# Shaping a nanobody against an Actinocatenispora cupin

The target is a cupin from Actinocatenispora, possibly one domain of a larger protein. Its binding site combines strands, loops and a short helical stretch, with both nonpolar and polar side chains.

Target sequence: MPALSYADAPTVEAHGISARPMAVPSRGSTELAIWYLTVPPHSDPQQHSVDREEVFVVRSGVLSGHIDGAAVAAGPGDALLVPPGVEFAVGNSGDEPAVALVCTSAGVTATVQGAPVTPPWSR

Starting nanobody: QVQLQESGGGLVQPGGSLRLSCAASGDVDTILVMGWYRQSPGKQRELVATIAKGGVTYHVYSVKGRFTISRENAKNAWYLQMNSLKPEDTGVYYCHAVLDFFQNSWGQGTQVTVSS

Co-folded model of the target and the binder:
């Protein structure tokens, strides 16, 4: 499966946020999980952590929030790097939608308030 | 969207008990974690207790052994049983849910006052 079509990718949507899996295990990847994330204006993110490194490469708009307690923001072409095990909340405090490519390892598990969560768009 | 409605707050003497209730409606299948926060006068809103979709609970140290979070899945509801109440437990209590994509939903808040 060398080419993975954007047009054929299943979209997962809730609360105005969408994830479009590109290279995930259900589509044939073995080591990586990569999806497009669209974040509406004025998102209100909950702090959580992931057990694998996670990178947000911003395609359009601005992502902002906190990583390990430090305020961060990234615009088009910039990236946010979340190390494994640190608490973060990344959303969109601006007035325009934000789109990012999210990259992490296949099998990533999130923890939110002590509870394990496996995002369906990562599988 | 998920809407949350609290009930059960009130005035109680030190050592007393109250039970808070939270009812959820809307896209309730998107709830990952159910919980309670409180805001004491002059302080920031703080976590009190959580119960995950899988049943795992957490209570902050200051309430451990006195407060118990529980849930009733058939009613999309969760509860905070508060025993041995102290004046420092006074505040506005908010039910809270973490939703898919790690989004938050908040109730309106219910006042709990512990005083003689």
């Amino acid at each position: 499966m060398p080419a993975l079509s954007y047009a054929d990718a299943p979209t997962v949507e809730a609360h105005g946020i969408s994830a479009r899996p590109m290279a995930v295990p259900s589509r044939g990847s073995t080591e990586l999980a990569i999806w497009y994330l669209t974040v509406p204006p004025h998102s209100d993110p909950q702090q959580h952590s992931v057990d694998r490194e996670e990178v947000f490469v911003v395609r359009s708009g601005v992502l902002s929030g906190h990583i390990d307690g430090a305020a961060v923001a990234a615009g088009p072409g910039d990236a946010l790097l979340v190390p494994p095990g640190v608490e973060f909340a990344v959303g969109n405090s601006g007035d325009e939608p934000a789109v990012a490519l999210v990259c992490t390892s296949a099998g990533v598990t999130a923890t939110v308030q002590g509870a394990p969560v496996t995002p369906p768009w990562s599988r | 969207q998920v809407q949350l409605q609290e009930s059960g707050g009130g005035l109680v003497q030190p050592g007393g008990s109250l039970r808070l209730s939270c009812a959820a409606s809307g896209d309730v299948d998107t709830i990952l974690v159910m919980g309670w926060y409180r805001q004491s006068p002059g302080k920031q809103r703080e976590l009190v207790a959580t119960i995950a979709k899988g049943g795992v609970t957490y209570h902050v140290y200051s309430v451990k052994g006195r407060f118990t979070i529980s849930r009733e899945n058939a009613k999309n509801a969760w509860y905070l049983q508060m025993n041995s109440l102290k004046p420092e437990d006074t505040g506005v209590y908010y039910c809270h849910a973490v939703l898919d994509f790690f989004q938050n939903s908040w109730g309106q808040g219910t006042q709990v006052t512990v005083s003689s």

Numbering is sequential along each chain and follows no antibody scheme. At the outset, the nanobody's CDR3 loop places Phe101 against target Val12, Ile17 and Trp121, and Phe102 against target His48, Ala110 and Val112.

All structures and outcomes here come from computational prediction, and none is measured. Each round modifies the baseline, the best design so far.

## Round 1: D100L and F102Y

What happens when CDR3 trades an aspartate for leucine and a phenylalanine for tyrosine?

Prediction: The design is expected to bind better and becomes the baseline. Asp100 only grazes target Ala14 and His15, whereas Leu100 rests against Ala14 and Pro120, nonpolar partners that plausibly suit it. Tyr102 keeps the backbone hydrogen bond to target Gln46 and also reaches Trp121. Either change could be responsible.

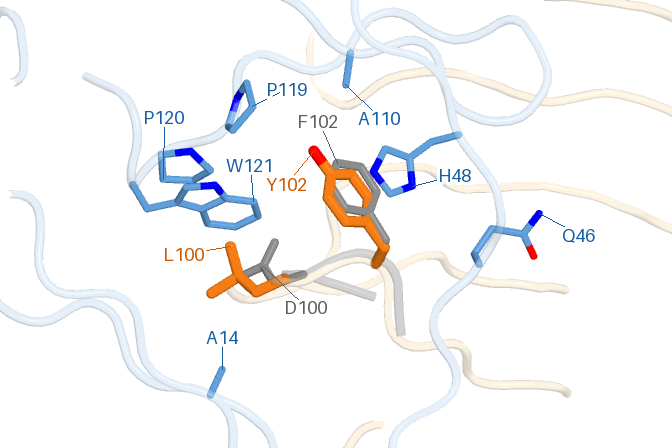
F102Y and D100L near target Ala14, His48, Pro120 and Trp121, with old side chains gray, new ones orange and target residues blue. Here and below, any dashes link polar atoms that lie close in one sampled model; the text counts only contacts that most of the models share.

## Round 2: V98I and Y102W

How do larger side chains fare at these CDR3 positions?

Prediction: Tighter binding is predicted, and both changes carry forward. Ile98 touches target Gln46 and Val112, as valine does. Trp102 extends to target Val117 and Pro119 and hydrogen bonds to His48. Fuller packing may help, but the two contributions cannot be separated here.

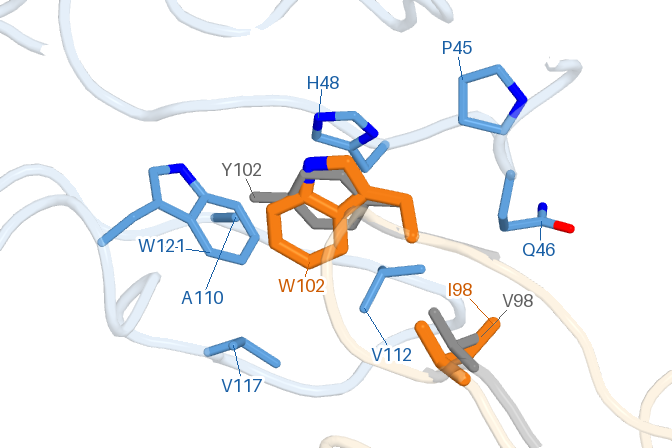
Y102W and V98I beside target Gln46, His48, Val112 and Val117.

## Round 3: T30S and W102F

What follows from serine in CDR1 and phenylalanine at position 102?

Prediction: This variant is predicted to bind worse, so the baseline stays. Ser30 gains a hydrogen bond to target His15, while Phe102 gives up the bond to target His48 and contact with Val117 and Pro119. Those losses may matter, though the serine could also carry the cost.

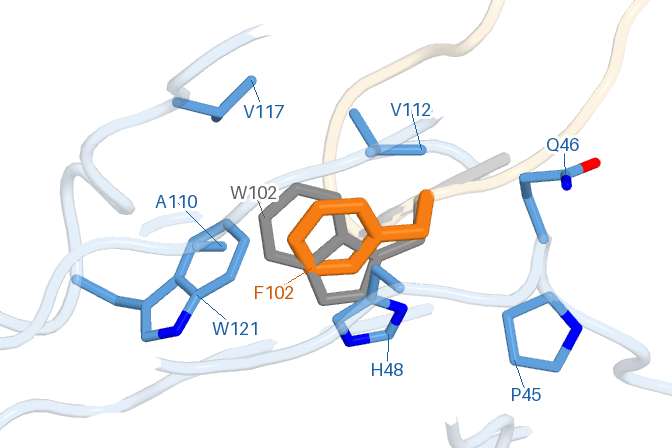
W102F among target His48, Val112, Val117 and Trp121.

## Round 4: I98F and N104V

How does CDR3 respond to a ring at 98 and valine at 104?

Prediction: A much weaker binder is expected, and neither change is kept. Phe98 adds target Gln113 to isoleucine's partners, and Val104 sits against target Gln46, which asparagine only brushes. The contacts do not explain the drop.

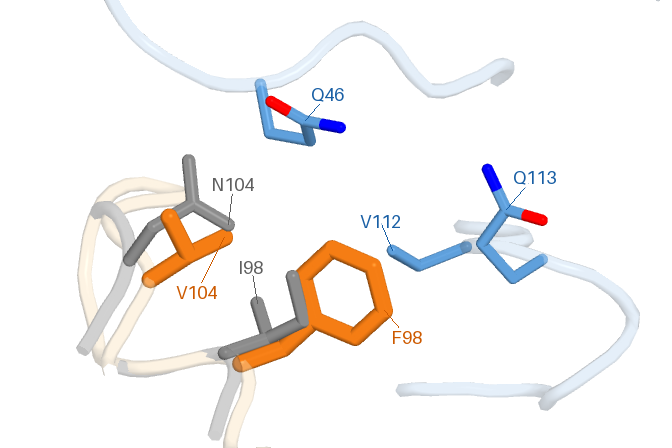
I98F and N104V with target Gln46, Val112 and Gln113.

## Round 5: Y58H and N104Q

What comes of histidine in CDR2 and a longer amide in CDR3?

Prediction: The pair is predicted to bind more tightly and enters the baseline. Gln104 lies against target Val112 and Gln113 and hydrogen bonds to the latter, probably thanks to its extra reach. Binder Tyr37 shifts its hydrogen bond to that glutamine's backbone. His58 loses tyrosine's contact with target Gly114, and its share in the result is unknown.

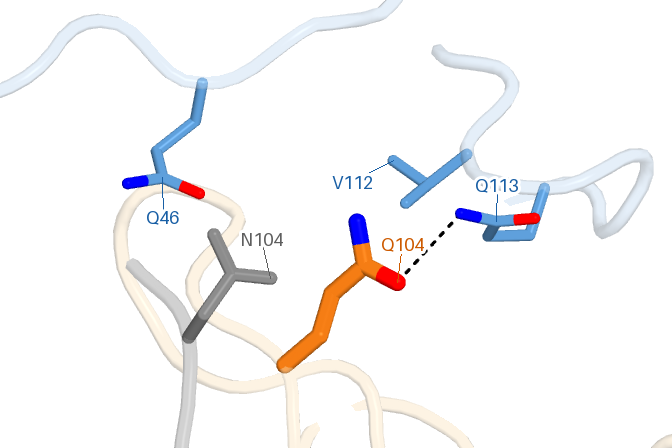
N104Q near target Gln46, Val112 and Gln113.

## Round 6: L32I and F101Y

What if a CDR1 leucine becomes isoleucine and the ring at 101 gains a hydroxyl?

Prediction: Binding is predicted to be far weaker, leaving the baseline in place. Ile32 loses target Pro120. Tyr101 keeps most of phenylalanine's contacts and hydrogen bonds to the backbone of target Val12 and Ala19. Such bonds may not repay the cost of burying a hydroxyl, although either change could be at fault.

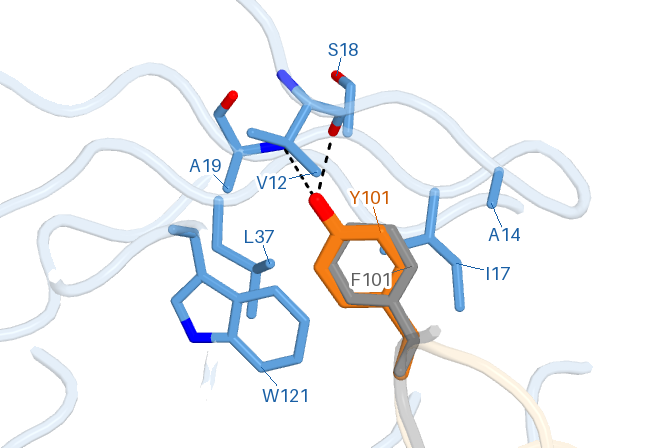
F101Y amid target Val12, Ile17, Ala19 and Trp121.

## Round 7: T50N and I98A

What is the effect of asparagine in CDR2 with alanine at 98?

Prediction: The variant is expected to be a weaker binder and is set aside. Asn50 gains a hydrogen bond to the backbone of target Gln113. Ala98, however, scarcely reaches the target, whereas isoleucine meets Val112 and Val117. Lost nonpolar packing is a plausible cause.

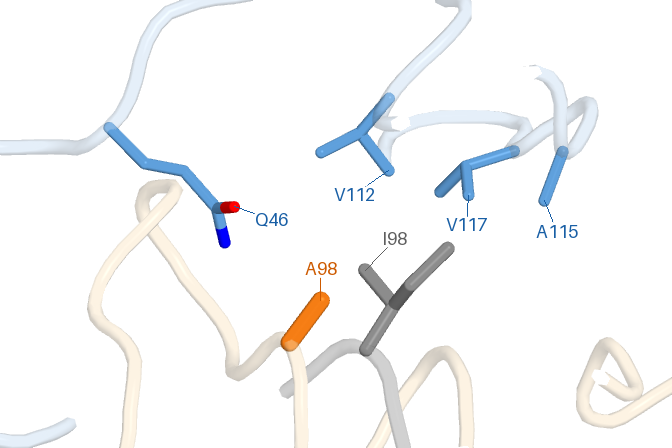
I98A facing target Gln46, Val112 and Val117.

## Round 8: V33I and L100Y

How does added bulk in CDR1 and at position 100 play out?

Prediction: Worse binding is predicted, so both changes are dropped. Ile33 adds target Val112 and Ala115 to its partners, and Tyr100 adds target Trp121. Meanwhile, binder Tyr37 and His96 stop packing against target Gln113, which may offset those gains.

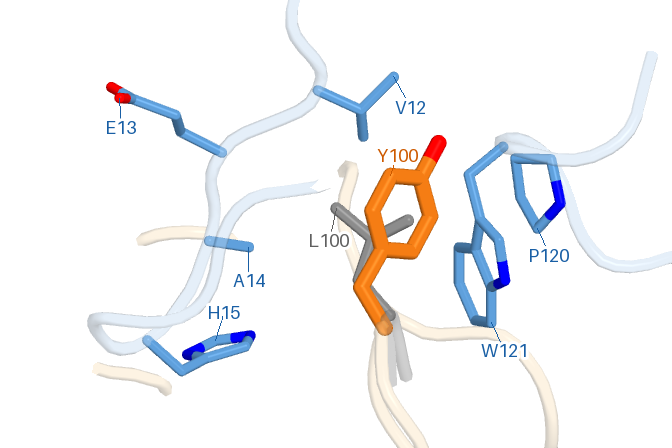
L100Y beside target Val12, Ala14, Pro120 and Trp121.

## Round 9: W102Y

What does returning position 102 to tyrosine do on its own?

Prediction: It gives what is expected to be a stronger binder, the new baseline. Tyr102 retains target His48, Ala110, Val112 and Trp121 but loses Gln46, Val117, Pro119 and the hydrogen bond to His48. The contacts do not explain the gain, though the smaller ring may fit more easily. This suggests that V98I drives the gain in round 2, albeit in a different background.

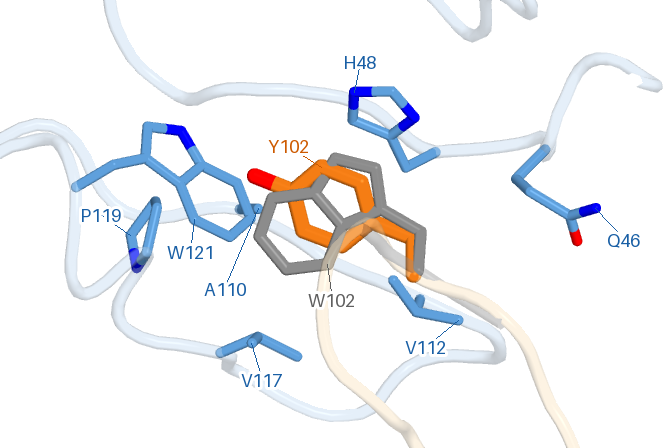
W102Y with target His48, Ala110, Val112 and Trp121.

## Round 10: I98N

How does a polar side chain of similar size fare at 98?

Prediction: The design is predicted to bind much more weakly, and Ile98 stays. Asn98 hydrogen bonds to target Gln46 and still touches Val112, but loses Val117. As the only change, it suggests that an amide is a poor substitute for hydrocarbon against these valines.

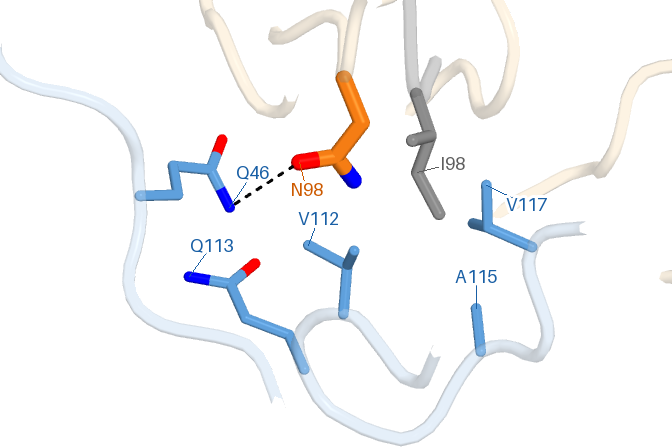
I98N near target Gln46, Val112 and Val117.

## Round 11: L100I and Y102I

What results from isoleucine on both sides of binder Phe101?

Prediction: Weaker binding is expected, and the baseline holds. Ile100 loses target Ala14, while Ile102 picks up target Gln46 but loses Ala110 and Trp121. Isoleucine branches close to the backbone and may cover these surfaces less well than leucine or a flat ring.

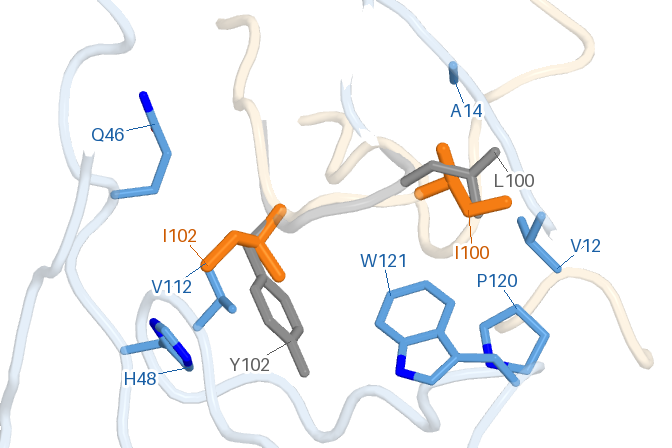
Y102I and L100I among target Ala14, His48, Pro120 and Trp121.

## Round 12: T50I and Q104I

What if isoleucine replaces polar residues in CDR2 and CDR3?

Prediction: This pair is predicted to bind far worse and is discarded. Ile50 adds contact with target Pro116. Ile104 still meets target Val112 and Gln113, but its side chain cannot hydrogen bond. That loss may contribute, although binder His96 gains a bond to the same glutamine and T50I remains a possible cause.

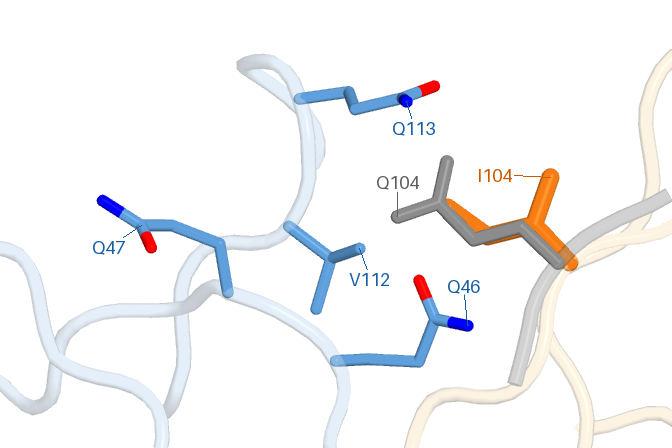
Q104I beside target Gln46, Val112 and Gln113.

## Round 13: L100I and Y102D

How does isoleucine at 100 combine with aspartate at 102?

Prediction: A far weaker binder is expected, so the baseline is unchanged. The nanobody cannot be placed reliably, leaving its new contacts unknown. Round 11 shares L100I and suffers less, which suggests that a small, charged side chain suits tyrosine's place by target Ala110, Val112 and Trp121 especially poorly.

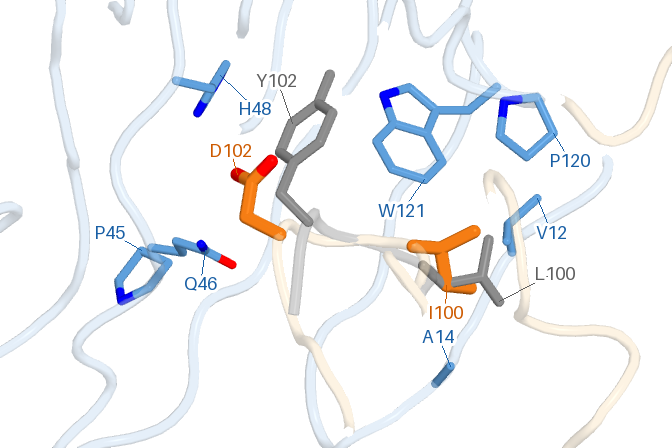
Y102D and L100I with target Val12, His48, Pro120 and Trp121.

## Round 14: T50D and I98L

What do an acid in CDR2 and leucine at 98 bring?

Prediction: Much worse binding is predicted, and neither change survives. In the baseline, Thr50 meets target Ala115 and Ile98 meets target Val112 and Val117. The variant has no dependable bound arrangement, so the new charge, the altered branching or both could be responsible.

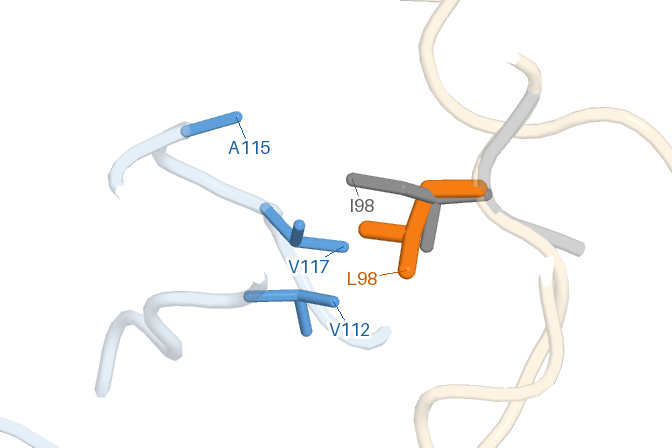
I98L laid onto the earlier design's pose, near target Val112, Ala115 and Val117.

## Round 15: V56D and Y102F

What happens with aspartate at 56 in CDR2 and no hydroxyl at 102?

Prediction: The design is predicted to bind about as well, and the baseline is retained. Neither residue at 56 touches the target consistently. Phe102 keeps tyrosine's partners and adds target Val117 and Pro119. Unless the changes cancel, the ring seems to matter more than its hydroxyl.

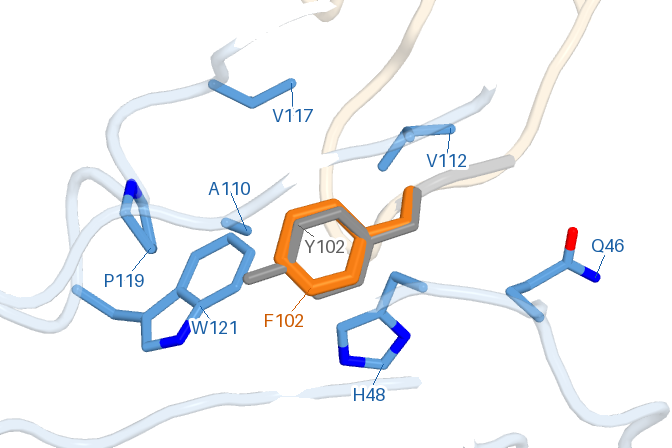
Y102F amid target His48, Val112, Pro119 and Trp121.

## Round 16: L32I

What does this CDR1 change do alone?

Prediction: Expected binding is essentially unchanged, and Leu32 remains. Both isomers lie against target Val117 and Pro120. This points to F101Y as the likelier cause of the loss in round 6, though that baseline differs at position 102.

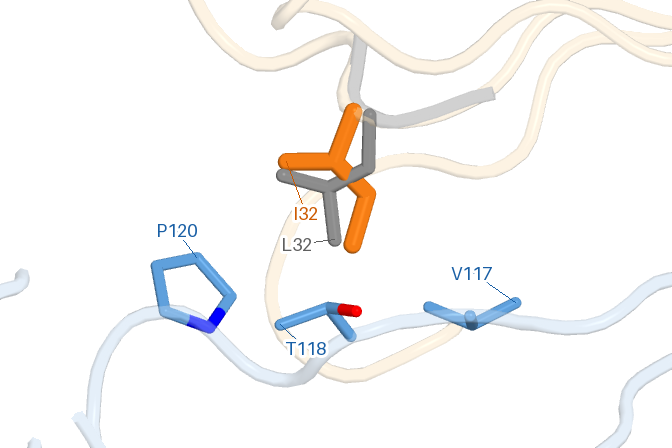
L32I next to target Val117, Thr118 and Pro120.

## Round 17: L32D and Q103F

How do aspartate in CDR1 and another ring in CDR3 fare?

Prediction: The variant is predicted to bind far more weakly and is not kept. Its position on the target is uncertain. The changes remove leucine's nonpolar surface from target Val117 and Pro120, along with the amide that hydrogen bonds to target His15. Either could be costly.

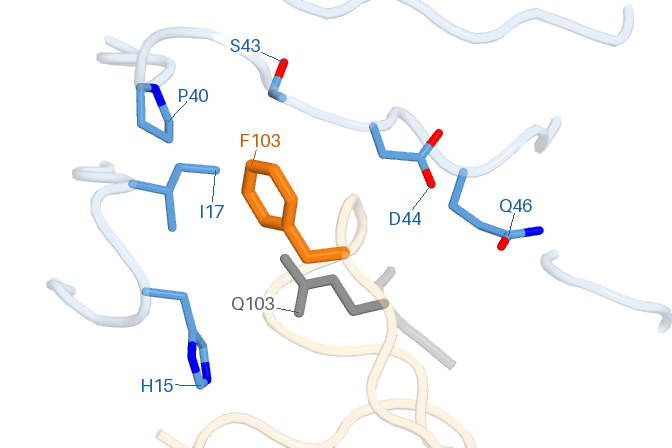
Q103F near target His15, Ile17 and Gln46.

## Round 18: L100Y and F101L

What if position 100 becomes aromatic and 101 aliphatic?

Prediction: Much weaker binding is expected, so the baseline stands. Tyr100 trades target Ala14 for Glu13, and Leu101 loses target Val12, Glu13 and Ala14. Leucine may underfill the space that phenylalanine occupies, but L100Y also features in the loss of round 8 and may share the blame.

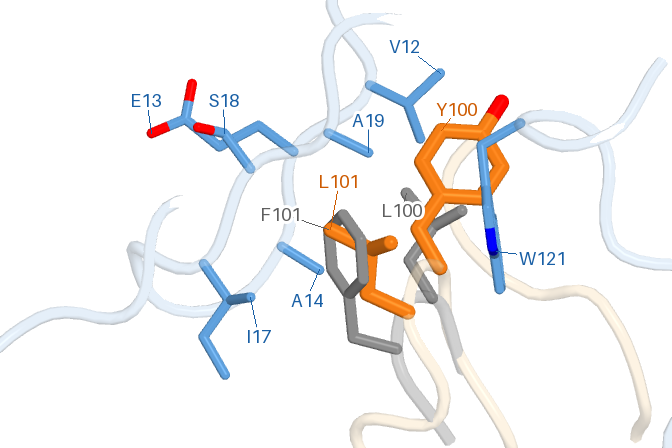
F101L and L100Y with target Val12, Ala14, Ile17 and Trp121.

## Round 19: L32S and Y102R

What follows from serine at 32 and arginine at 102?

Prediction: The design is predicted to bind much worse, and both changes are rejected. No trustworthy complex emerges. Serine offers little to target Val117 and Pro120, and arginine would bring charge to the ring's largely nonpolar surroundings, so both are plausible liabilities.

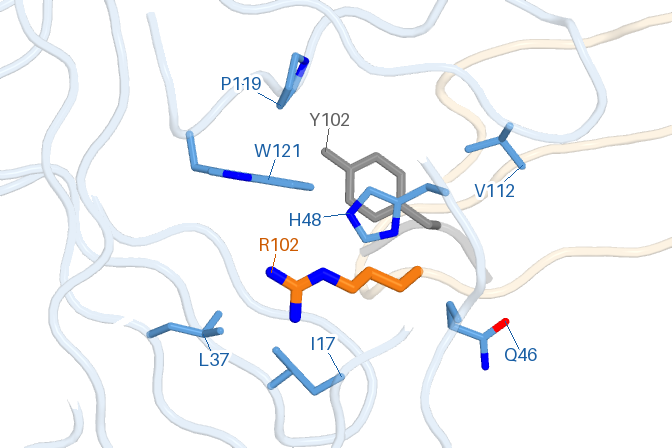
Y102R laid onto the earlier design's pose, among target His48, Val112 and Trp121.

## The final design: Y58H, V98I, D100L, F102Y and N104Q

The best design is the baseline from round 9, which is predicted to bind far better than the starting nanobody and has a confidently modelled interface.

Final sequence: QVQLQESGGGLVQPGGSLRLSCAASGDVDTILVMGWYRQSPGKQRELVATIAKGGVTHHVYSVKGRFTISRENAKNAWYLQMNSLKPEDTGVYYCHAILLFYQQSWGQGTQVTVSS

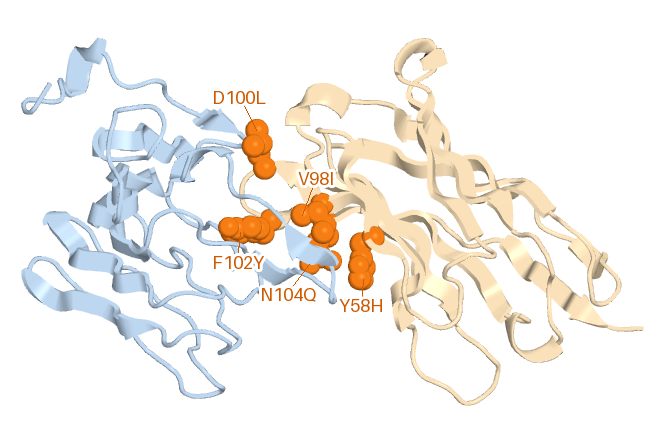
The whole final complex, with the target pale blue, the binder pale orange and side chains that differ from the start as orange spheres.

## What this target wants

The predictions favor a CDR3 with a nonpolar center: Ile98 against target Val112 and Val117, Leu100 against target Val12, Ala14 and Pro120, and Phe101 among target Val12, Ile17, Ala19 and Trp121. Position 102 suits an aromatic ring beside target His48 and Trp121, with tyrosine preferred to tryptophan and phenylalanine apparently comparable to tyrosine.

Around that center, they favor polar partners: Gln103 hydrogen bonds to target His15, while Gln104 and framework Tyr37 bond to target Gln113. In CDR1, either leucine or isoleucine at 32 covers target Val117 and Pro120.

The predictions disfavor asparagine at 98 most directly. Evidence from paired changes also argues against shrinking or enlarging Ile98, replacing Phe101, placing a charge at 102, making 32 polar, or swapping the glutamines at 103 and 104 for nonpolar residues. Extra contacts alone are no sure sign of tighter predicted binding.